User: The target is the GAF domain of the Nif-specific regulatory protein from Rhizobium meliloti.

Target sequence: RLETTLNNFVNTLSLILRMRRGGLEIPASEGETKITAATRNSGSPSAADYTVPKAAIDQVMTAGRLVVPDVCNSELFKDQIKWRGIGPTAFIAAAVEVDHETGGMLWFECAEESDYDYEEEVHFLSMAANLAGRAI

Starting minibinder: SELAEEQRLIAIVAEGSEVEEVEEFLSFAFDLEFDRRGEDMDEEEREEFEREFRRLSRRLLESLARAQ

This is the structural model for those sequences.
């Protein structure tokens, strides 16, 4: 099953990157079901806890990628109490292109490290997203 | 052998992408994980790191191959 396979993909990426949480979302298209994959987390909350704010999704889809070094001080996450209450957190994401009309997002949450530069991690994530999009 | 198995999985994944792209992705992943593990590993630690990375990269390739 595709979702099970993509869950394994996202979980393996989290182990390589040493990230806390992550997910892959591909929105529903005509005649198809929305695809959602996520890391396995002990005590993981509902699907709402995997929800990335609309503003962040929009920026990923426009720019192809997103780095938020400090979620707690980000305007993109200002209305997300659950995200702001979990402590020092960074967020990285890359757009997934499945076809001309279907695009998704691969994202990870990581523990913030003081003055850490996530450019290499988001570049890696972009490469992973491209491979995933072509596989799907 | 382990090298042959990796090459086989790369070839399968490359049906959706270029072989060079898959190899670049794996090389980049290795460099990222190596930097995070630190550079002062003794021989035994390095062998364990490489074994662990090979296991993770194989799982990643298998996931991509199955998604096709």
């Amino acid at each position: 099953r595709l979702e099970t396979t993509l869950n394994n993909f996202v979980n393996t990426l989290s182990l390589i990157l040493r990230m806390r949480r992550g997910g892959l979302e591909i929105p529903a298209s005509e005649g198809e079901t929305k695809i959602t994959a996520a890391t396995r987390n002990s005590g993981s909350p509902s699907a709402a806890d995997y929800t990335v704010p609309k503003a962040a999704i929009d920026q990923v889809m426009t720019a192809g990628r997103l780095v938020v070094p400090d979620v707690c001080n980000s305007e993109l996450f200002k209305d997300q109490i659950k995200w702001r209450g979990i402590g020092p957190t960074a967020f990285i994401a890359a757009a997934v292109e499945v076809d001309h009309e279907t695009g998704g997002m691969l994202w990870f949450e990581c523990a913030e490290e003081s003055d850490y530069d996530y450019e290499e991690e988001v570049h890696f994530l972009s490469m992973a997203a491209n491979l995933a999009g072509r596989a799907i | 052998s382990e090298l042959a198995e990796e090459q086989r999985l790369i070839a399968i994944v490359a049906e959706g992408s270029e072989v060079e792209e898959v190899e670049e992705f794996l090389s980049f992943a290795f460099d990222l994980e190596f930097d995070r593990r630190g550079e002062d590993m003794d021989e035994e630690e390095r062998e364990e790191f490489e074994r662990e990375f090979r296991r993770l990269s194989r799982r990643l390739l298998e996931s991509l191959a199955r998604a096709q």

The structures and binding outcomes here are all predictions, with no measurements behind them.

Is my colleague right that Glu21→Val + Arg36→Glu + Leu56→Trp binds more poorly than the starting binder?

Expert: Yes, predicted binding is far weaker. Originally, Glu21 forms a salt bridge with target Arg134, Arg36 forms one with target Glu121, and Leu56 rests against target Thr12, Leu15 and Ile16. The variant has no reliable pose. Lost charge pairing and added bulk could both contribute. The start remains the incumbent.

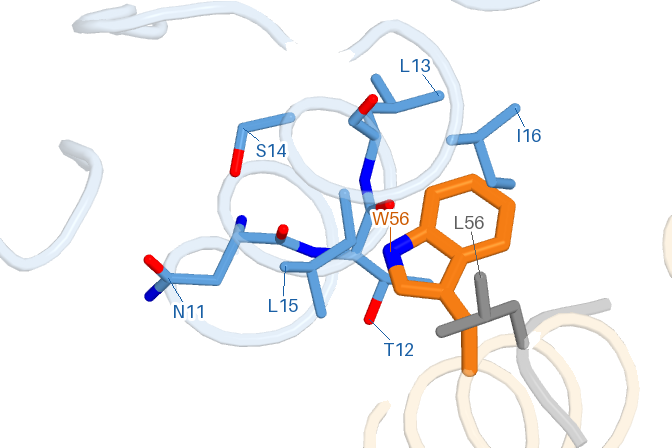
Leu56→Trp is overlaid on the earlier pose, with the old side chain gray, the new one orange, and target residues including Thr12, Leu15 and Ile16 blue. In every panel, a dashed line is a polar contact in that particular model; a bond that most other predictions lack is treated as absent in the text.

User: Would you keep Leu32→Gly or drop it?

Expert: Drop it; predicted binding suffers greatly. Leu32, in the binder's second helix, lies against target Glu121 and Phe124. Glycine leaves the pose uncertain, plausibly because it removes that packing and loosens the helix.

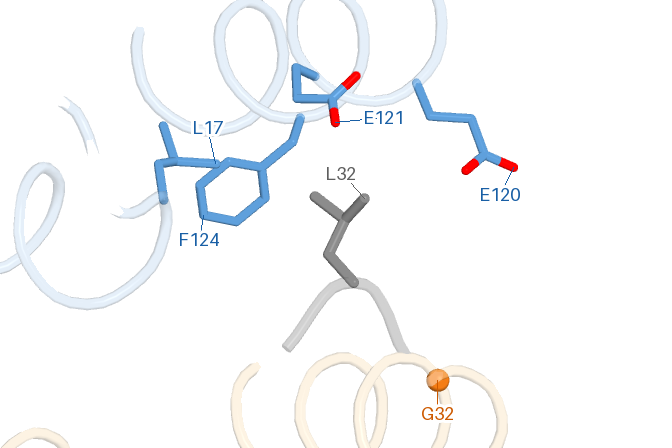
Leu32→Gly is overlaid on the earlier pose near target Glu121 and Phe124.

User: What would you expect from Gln68→Met?

Expert: Expect stronger binding, probably. The binder's last residue touches target Ala135 either way, but nonpolar methionine may suit that methyl group better. Binder Leu60 also gains contact with target Ile16. This becomes the incumbent.

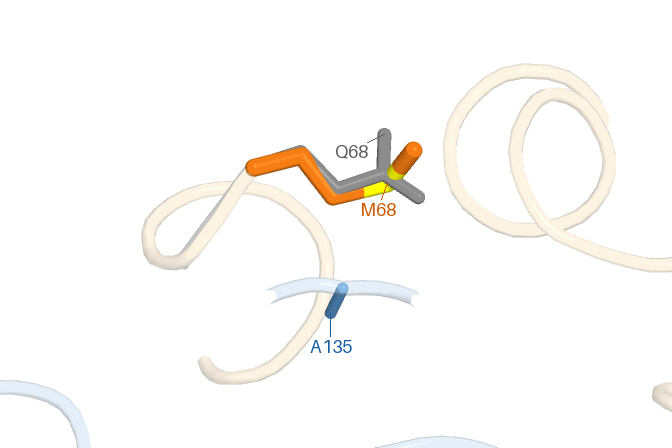
Gln68→Met is shown beside target Ala135.

User: Is Arg59→Phe + Leu60→Met + Leu64→Lys likely to strengthen binding?

Expert: No, it is predicted to weaken it sharply. In the third helix, Arg59 grazes target Thr12 and Leu15, while both leucines meet target Phe9. The variant docks differently: Phe59 meets target Glu120, Met60 shifts toward target Phe124, and Lys64 hydrogen-bonds to the target backbone at Ser14 and Leu17. A charge on the nonpolar face may disfavor the old pose, though no mutation is isolated.

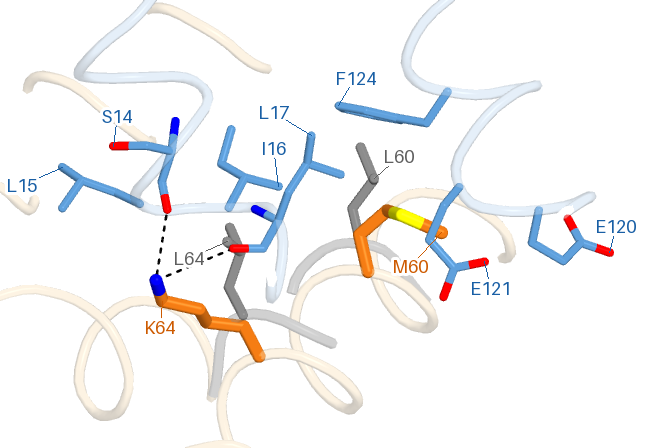
Leu60→Met + Leu64→Lys is shown near target Ser14, Leu17 and Phe124, with the old binder overlaid on the new pose.

User: Does Ser63→Tyr bind more poorly than the incumbent, as my colleague thinks?

Expert: Yes, modelled binding is weaker. Serine touches target Phe9, and tyrosine also reaches target Thr5 and Asn8. The ring may be awkward to accommodate, but the contacts show no clear cause.

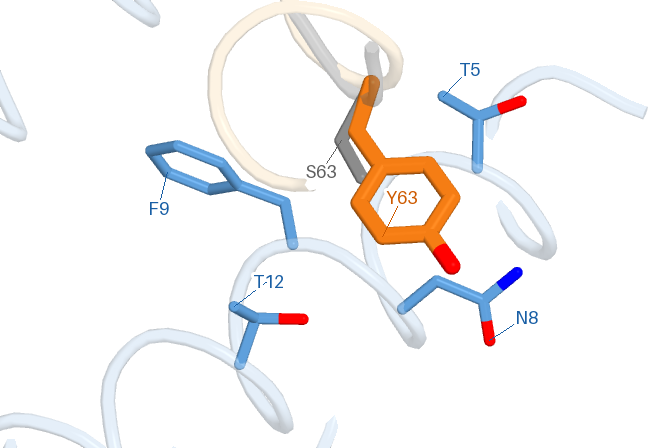
Ser63→Tyr is shown with target Thr5, Asn8 and Phe9.

User: Would you keep Arg36→His?

Expert: Drop it; computed binding falls steeply. Arg36 hydrogen-bonds to the backbone of target Leu17 and pairs with target Glu121, despite the positive target Arg18 nearby. Histidine, shorter and mostly neutral, presumably cannot do both jobs, and no dependable pose emerges.

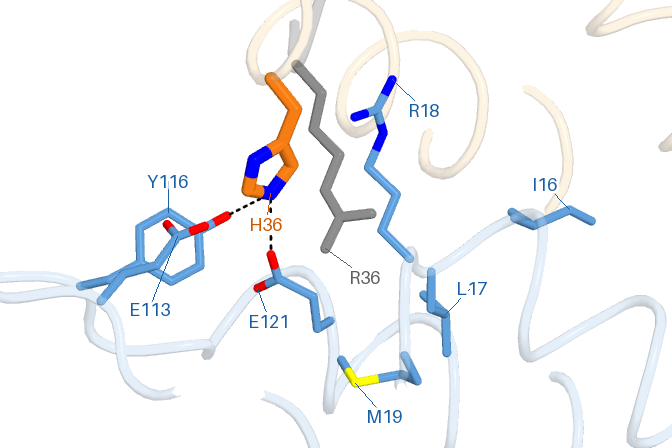
Arg36→His is shown with target Leu17, Arg18 and Glu121.

User: What should I expect from Arg36→Phe + Ser63→Pro + Met68→Leu?

Expert: Expect much weaker binding, with the placement unresolved. Phenylalanine cannot make Arg36's polar bonds, proline may distort the helix beside target Phe9, and leucine reshapes the side chain facing target Ala135. Their separate effects are unknown.

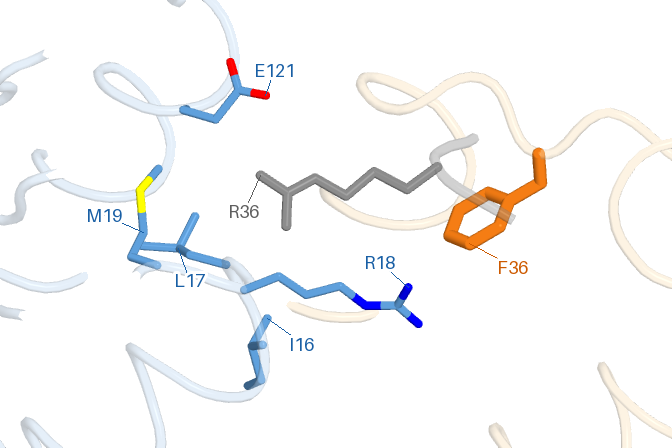
Arg36→Phe is overlaid on the earlier pose near target Leu17 and Glu121.

User: Is Phe25→Trp + Asp35→Asn + Met68→Leu likely to help?

Expert: No, predicted binding is far weaker, without a trustworthy pose. Phe25 nestles among target Phe124, Met127, Ala128 and Leu131, where tryptophan may be too large. Asparagine should ease Asp35's repulsion from target Glu120, but neither that nor the change beside target Ala135 can be judged separately.

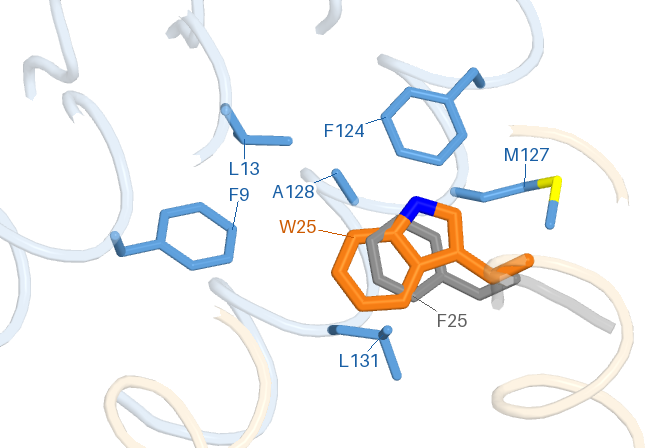
Phe25→Trp is shown with target Phe124, Met127, Ala128 and Leu131.

User: My colleague thinks Leu60→Met alone weakens binding. Is that true?

Expert: Yes, by a large predicted margin. Both side chains contact target Phe9, Thr12, Leu13 and Ile16, so the contacts don't explain it. Branched leucine may fit better than flexible methionine.

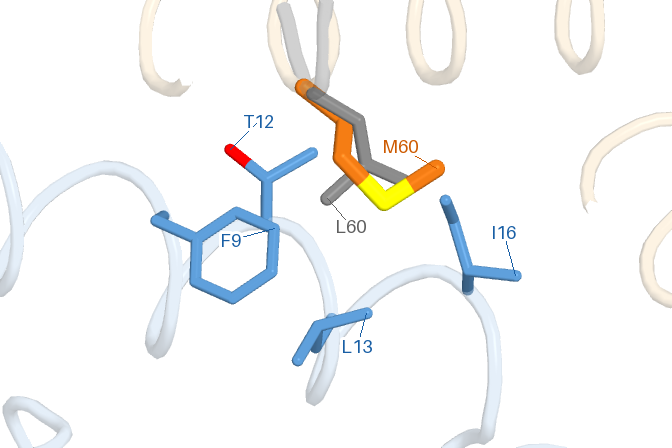
Leu60→Met is shown with target Phe9, Thr12, Leu13 and Ile16.

User: Should I keep or drop Phe28→Tyr?

Expert: Either way; predicted binding hardly shifts. Both rings lie against target Glu120, His123, Phe124 and Met127, suggesting that the hydroxyl is tolerated but adds little. The incumbent retains Phe28.

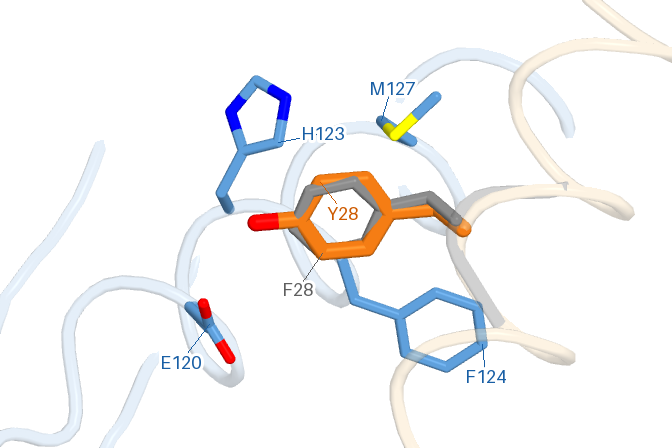
Phe28→Tyr is shown with target Glu120, His123, Phe124 and Met127.

User: What would Arg36→Phe + Ser63→Glu + Ala67→Arg do?

Expert: Expect far weaker binding. The variant gives up Arg36's salt bridge and adds charges at position 63, beside target Phe9, and position 67, which skims target Leu6 and Ile136. Any of these might explain why it finds no convincing pose.

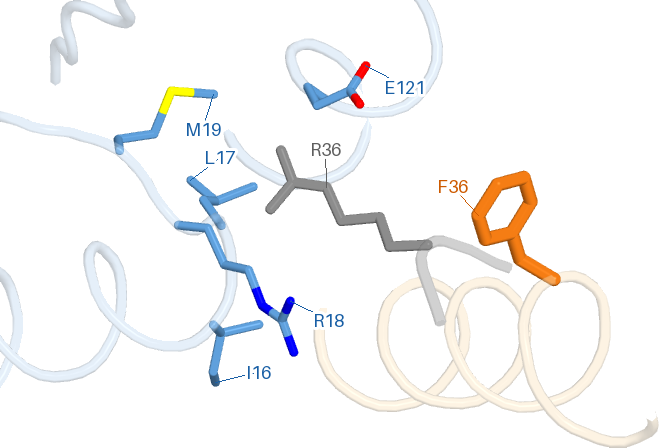
Arg36→Phe is overlaid on the earlier pose beside target Leu17, Arg18 and Glu121.

User: Is Gly16→Val likely to strengthen binding?

Expert: No, computed binding is much weaker. Gly16, in the first helix, only brushes target Arg134. Valine leans on that residue and adds a backbone hydrogen bond, but binder Glu21 loses contact with target Leu131, and binder Leu56 with target Thr12. The local gain may cost a better fit elsewhere.

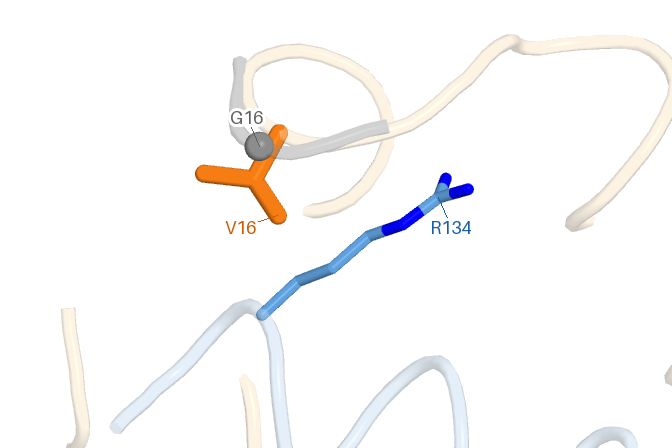
Gly16→Val is shown beside target Arg134.

User: Is my colleague right that Leu64→Val binds more poorly?

Expert: Yes, far more poorly in the prediction. Leu64 spans target Phe9, Leu131 and Ala132, whereas valine yields no settled pose. It is probably too short for that gap, and it is also less favorable in helices.

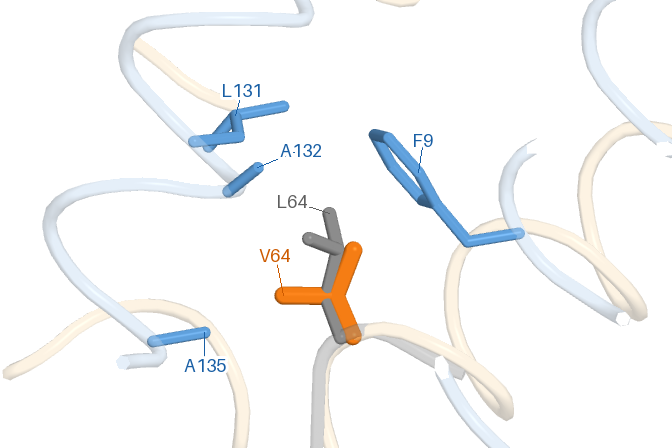
Leu64→Val is shown with target Phe9, Leu131 and Ala132.

User: Would you keep or drop Arg36→Tyr?

Expert: Drop it; predicted binding suffers badly and the pose becomes uncertain. Tyrosine can donate a hydrogen bond but has no positive charge for target Glu121. As with histidine, a ring seems a poor substitute for arginine's flexible reach toward the backbone of target Leu17.

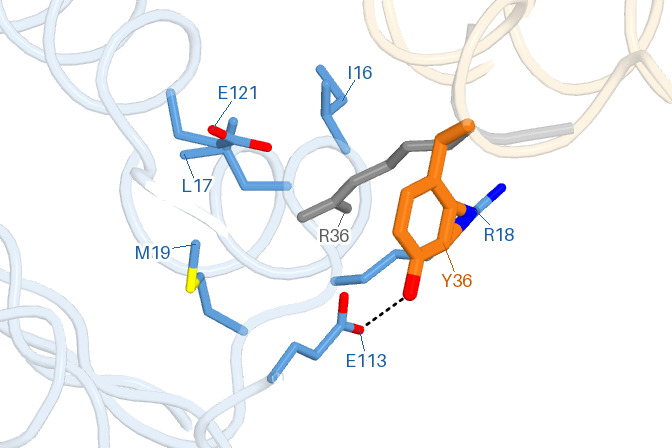
Arg36→Tyr is shown with target Leu17, Arg18 and Glu121.

User: What do you expect from Glu24→Trp + Phe25→Ala + Ser63→Val?

Expert: Expect much weaker binding, with no reliable placement. Alanine removes the ring lodged between target Phe124 and Leu131, a plausible cause. However, this round also replaces Glu24, against target Met127, and Ser63, against target Phe9, so the blame may be shared.

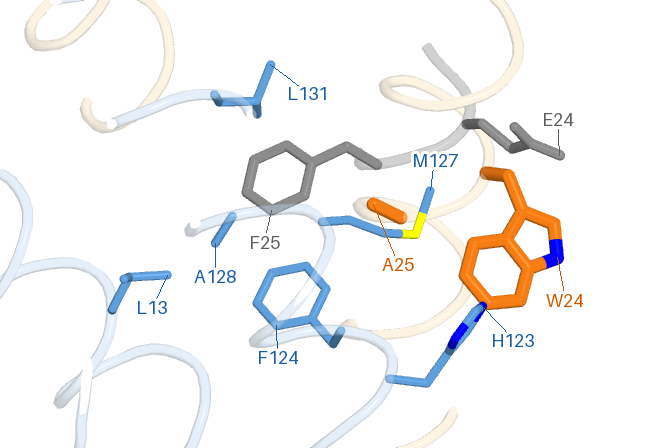
Glu24→Trp + Phe25→Ala is shown with target Phe124, Met127 and Leu131.

User: Is Gly16→Thr likely to strengthen binding?

Expert: Yes, predicted binding improves. Threonine turns glycine's glancing touch on target Arg134 into packing, without the losses seen with valine. Since threonine and valine are similarly shaped, the hydroxyl may better suit this polar neighbor, although no hydrogen bond from it is evident. Thr16 joins Met68 in the incumbent.

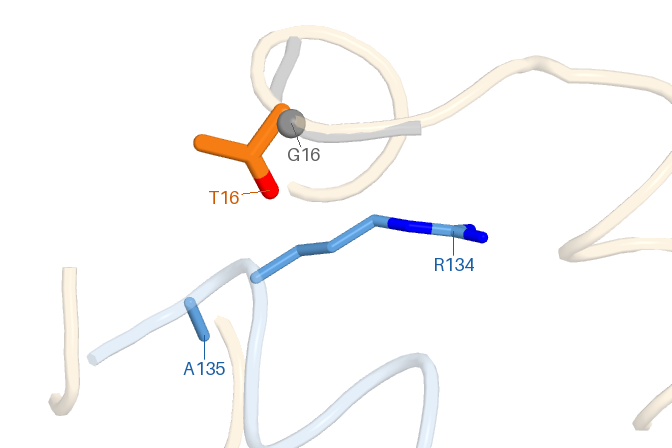
Gly16→Thr is shown with target Arg134 and Ala135.

User: Does Ala29→Gly + Asp35→Arg + Ala67→Leu bind more poorly, as my colleague thinks?

Expert: No, it is predicted to bind more strongly. Arg35 replaces repulsion from target Glu120 with a salt bridge. Leu67 settles against target Thr5, Leu6, Ala135 and Ile136, which alanine scarcely reaches. Gly29 gives up most contact with target Phe124, while binder Leu32 gains target Glu120 and binder Glu33 gains target Leu17. Charge matching and fuller packing plausibly help, but no single mutation can take the credit. All three enter the incumbent.

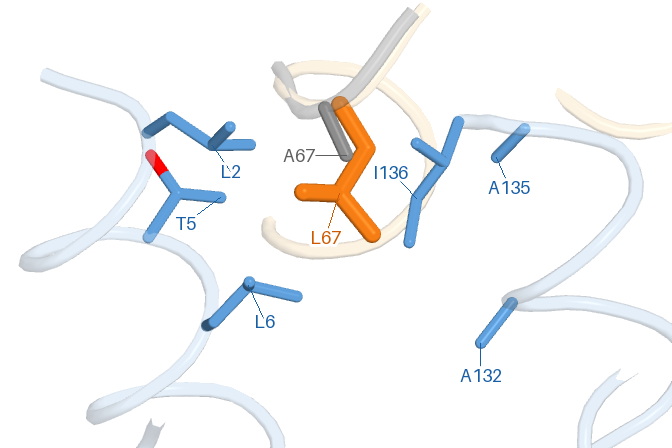
Ala67→Leu is shown with target Thr5, Leu6, Ala135 and Ile136.

User: Would you keep Asp31→Ser + Arg59→Asn + Ser63→Tyr?

Expert: Either way; modelled binding is about the same. Position 31 has no lasting target contact before or after, and position 59 still just grazes target Thr12. Tyr63 again adds target Thr5 and Asn8, while binder Leu67 loses target Ile136. The contacts don't explain why tyrosine's earlier penalty is not apparent here. The incumbent stays.

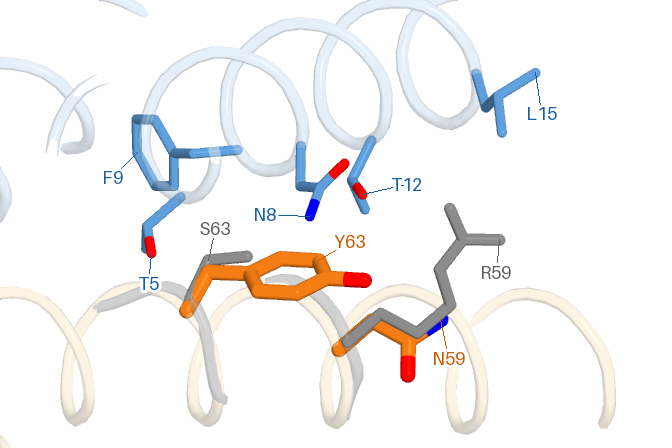
Arg59→Asn + Ser63→Tyr is shown with target Thr5, Asn8, Phe9 and Thr12.

User: What would you expect from Gly29→Phe + Arg36→Tyr + Leu67→Arg?

Expert: Expect far weaker binding, with no dependable pose. Arg36→Tyr is already damaging alone and could suffice. Phe29 may also crowd target Phe124, and Arg67 brings charge to the nonpolar patch around target Leu6 and Ile136.

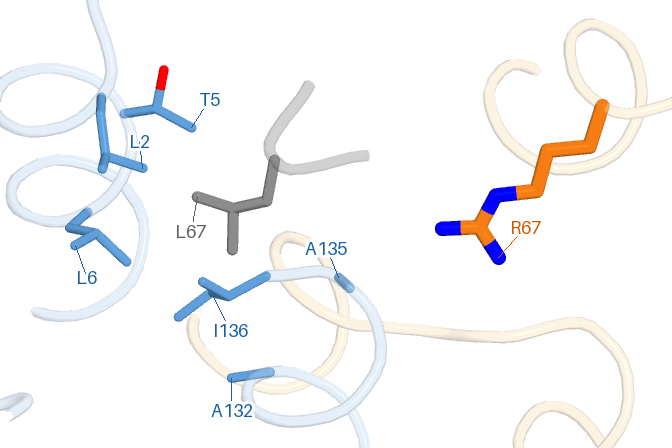
Leu67→Arg is overlaid on the earlier pose near target Leu6, Ala135 and Ile136.

User: Which design is best overall?

Expert: The incumbent carrying Gly16→Thr + Ala29→Gly + Asp35→Arg + Ala67→Leu + Gln68→Met. It is predicted to bind far better than the start, with a confidently modelled interface.

Final sequence: SELAEEQRLIAIVAETSEVEEVEEFLSFGFDLEFRRRGEDMDEEEREEFEREFRRLSRRLLESLARLM

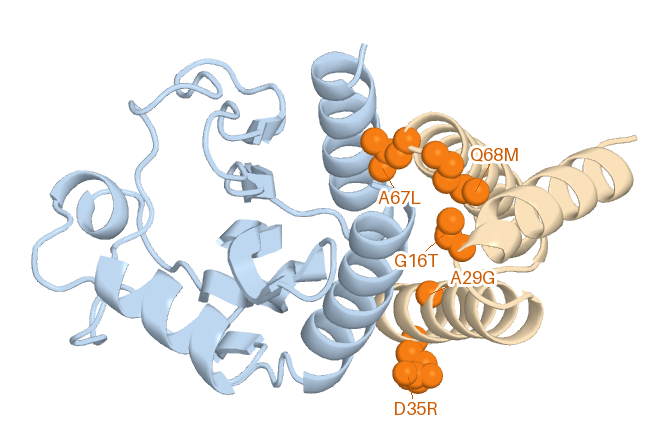
The whole final complex shows the target in pale blue and the binder in pale orange, with side chains that differ from the start as orange spheres.

User: What does this target want from a binder?

Expert: The predictions favor a closely fitted nonpolar face built from two binder helices. One places Phe25, Phe28 and Leu32 around target Phe124, with tyrosine tolerated at 28. The other lays Leu56, Leu60 and Leu64 along the surface formed by target Phe9, Thr12, Ile16 and Leu131. Nonpolar residues near target Ala135 extend this face: Met68 helps alone, while Leu67 is supported only in combination.

Around that core, the predictions favor complementary charges, pairing binder Arg36 with target Glu121, binder Arg35 with target Glu120, binder Glu33 with target Arg18, and binder Glu21 with target Arg134. Arg36, which also bonds to the target backbone, has the clearest support. At binder position 16, polar threonine is preferred.

They argue against replacing Arg36, stripping away Leu32's side chain, or putting valine at 16, and less directly against resizing Phe25 or adding charge to the nonpolar face. Even the conservative Leu60→Met and Leu64→Val each carry a large predicted cost, so shape appears to matter as well as hydrophobicity.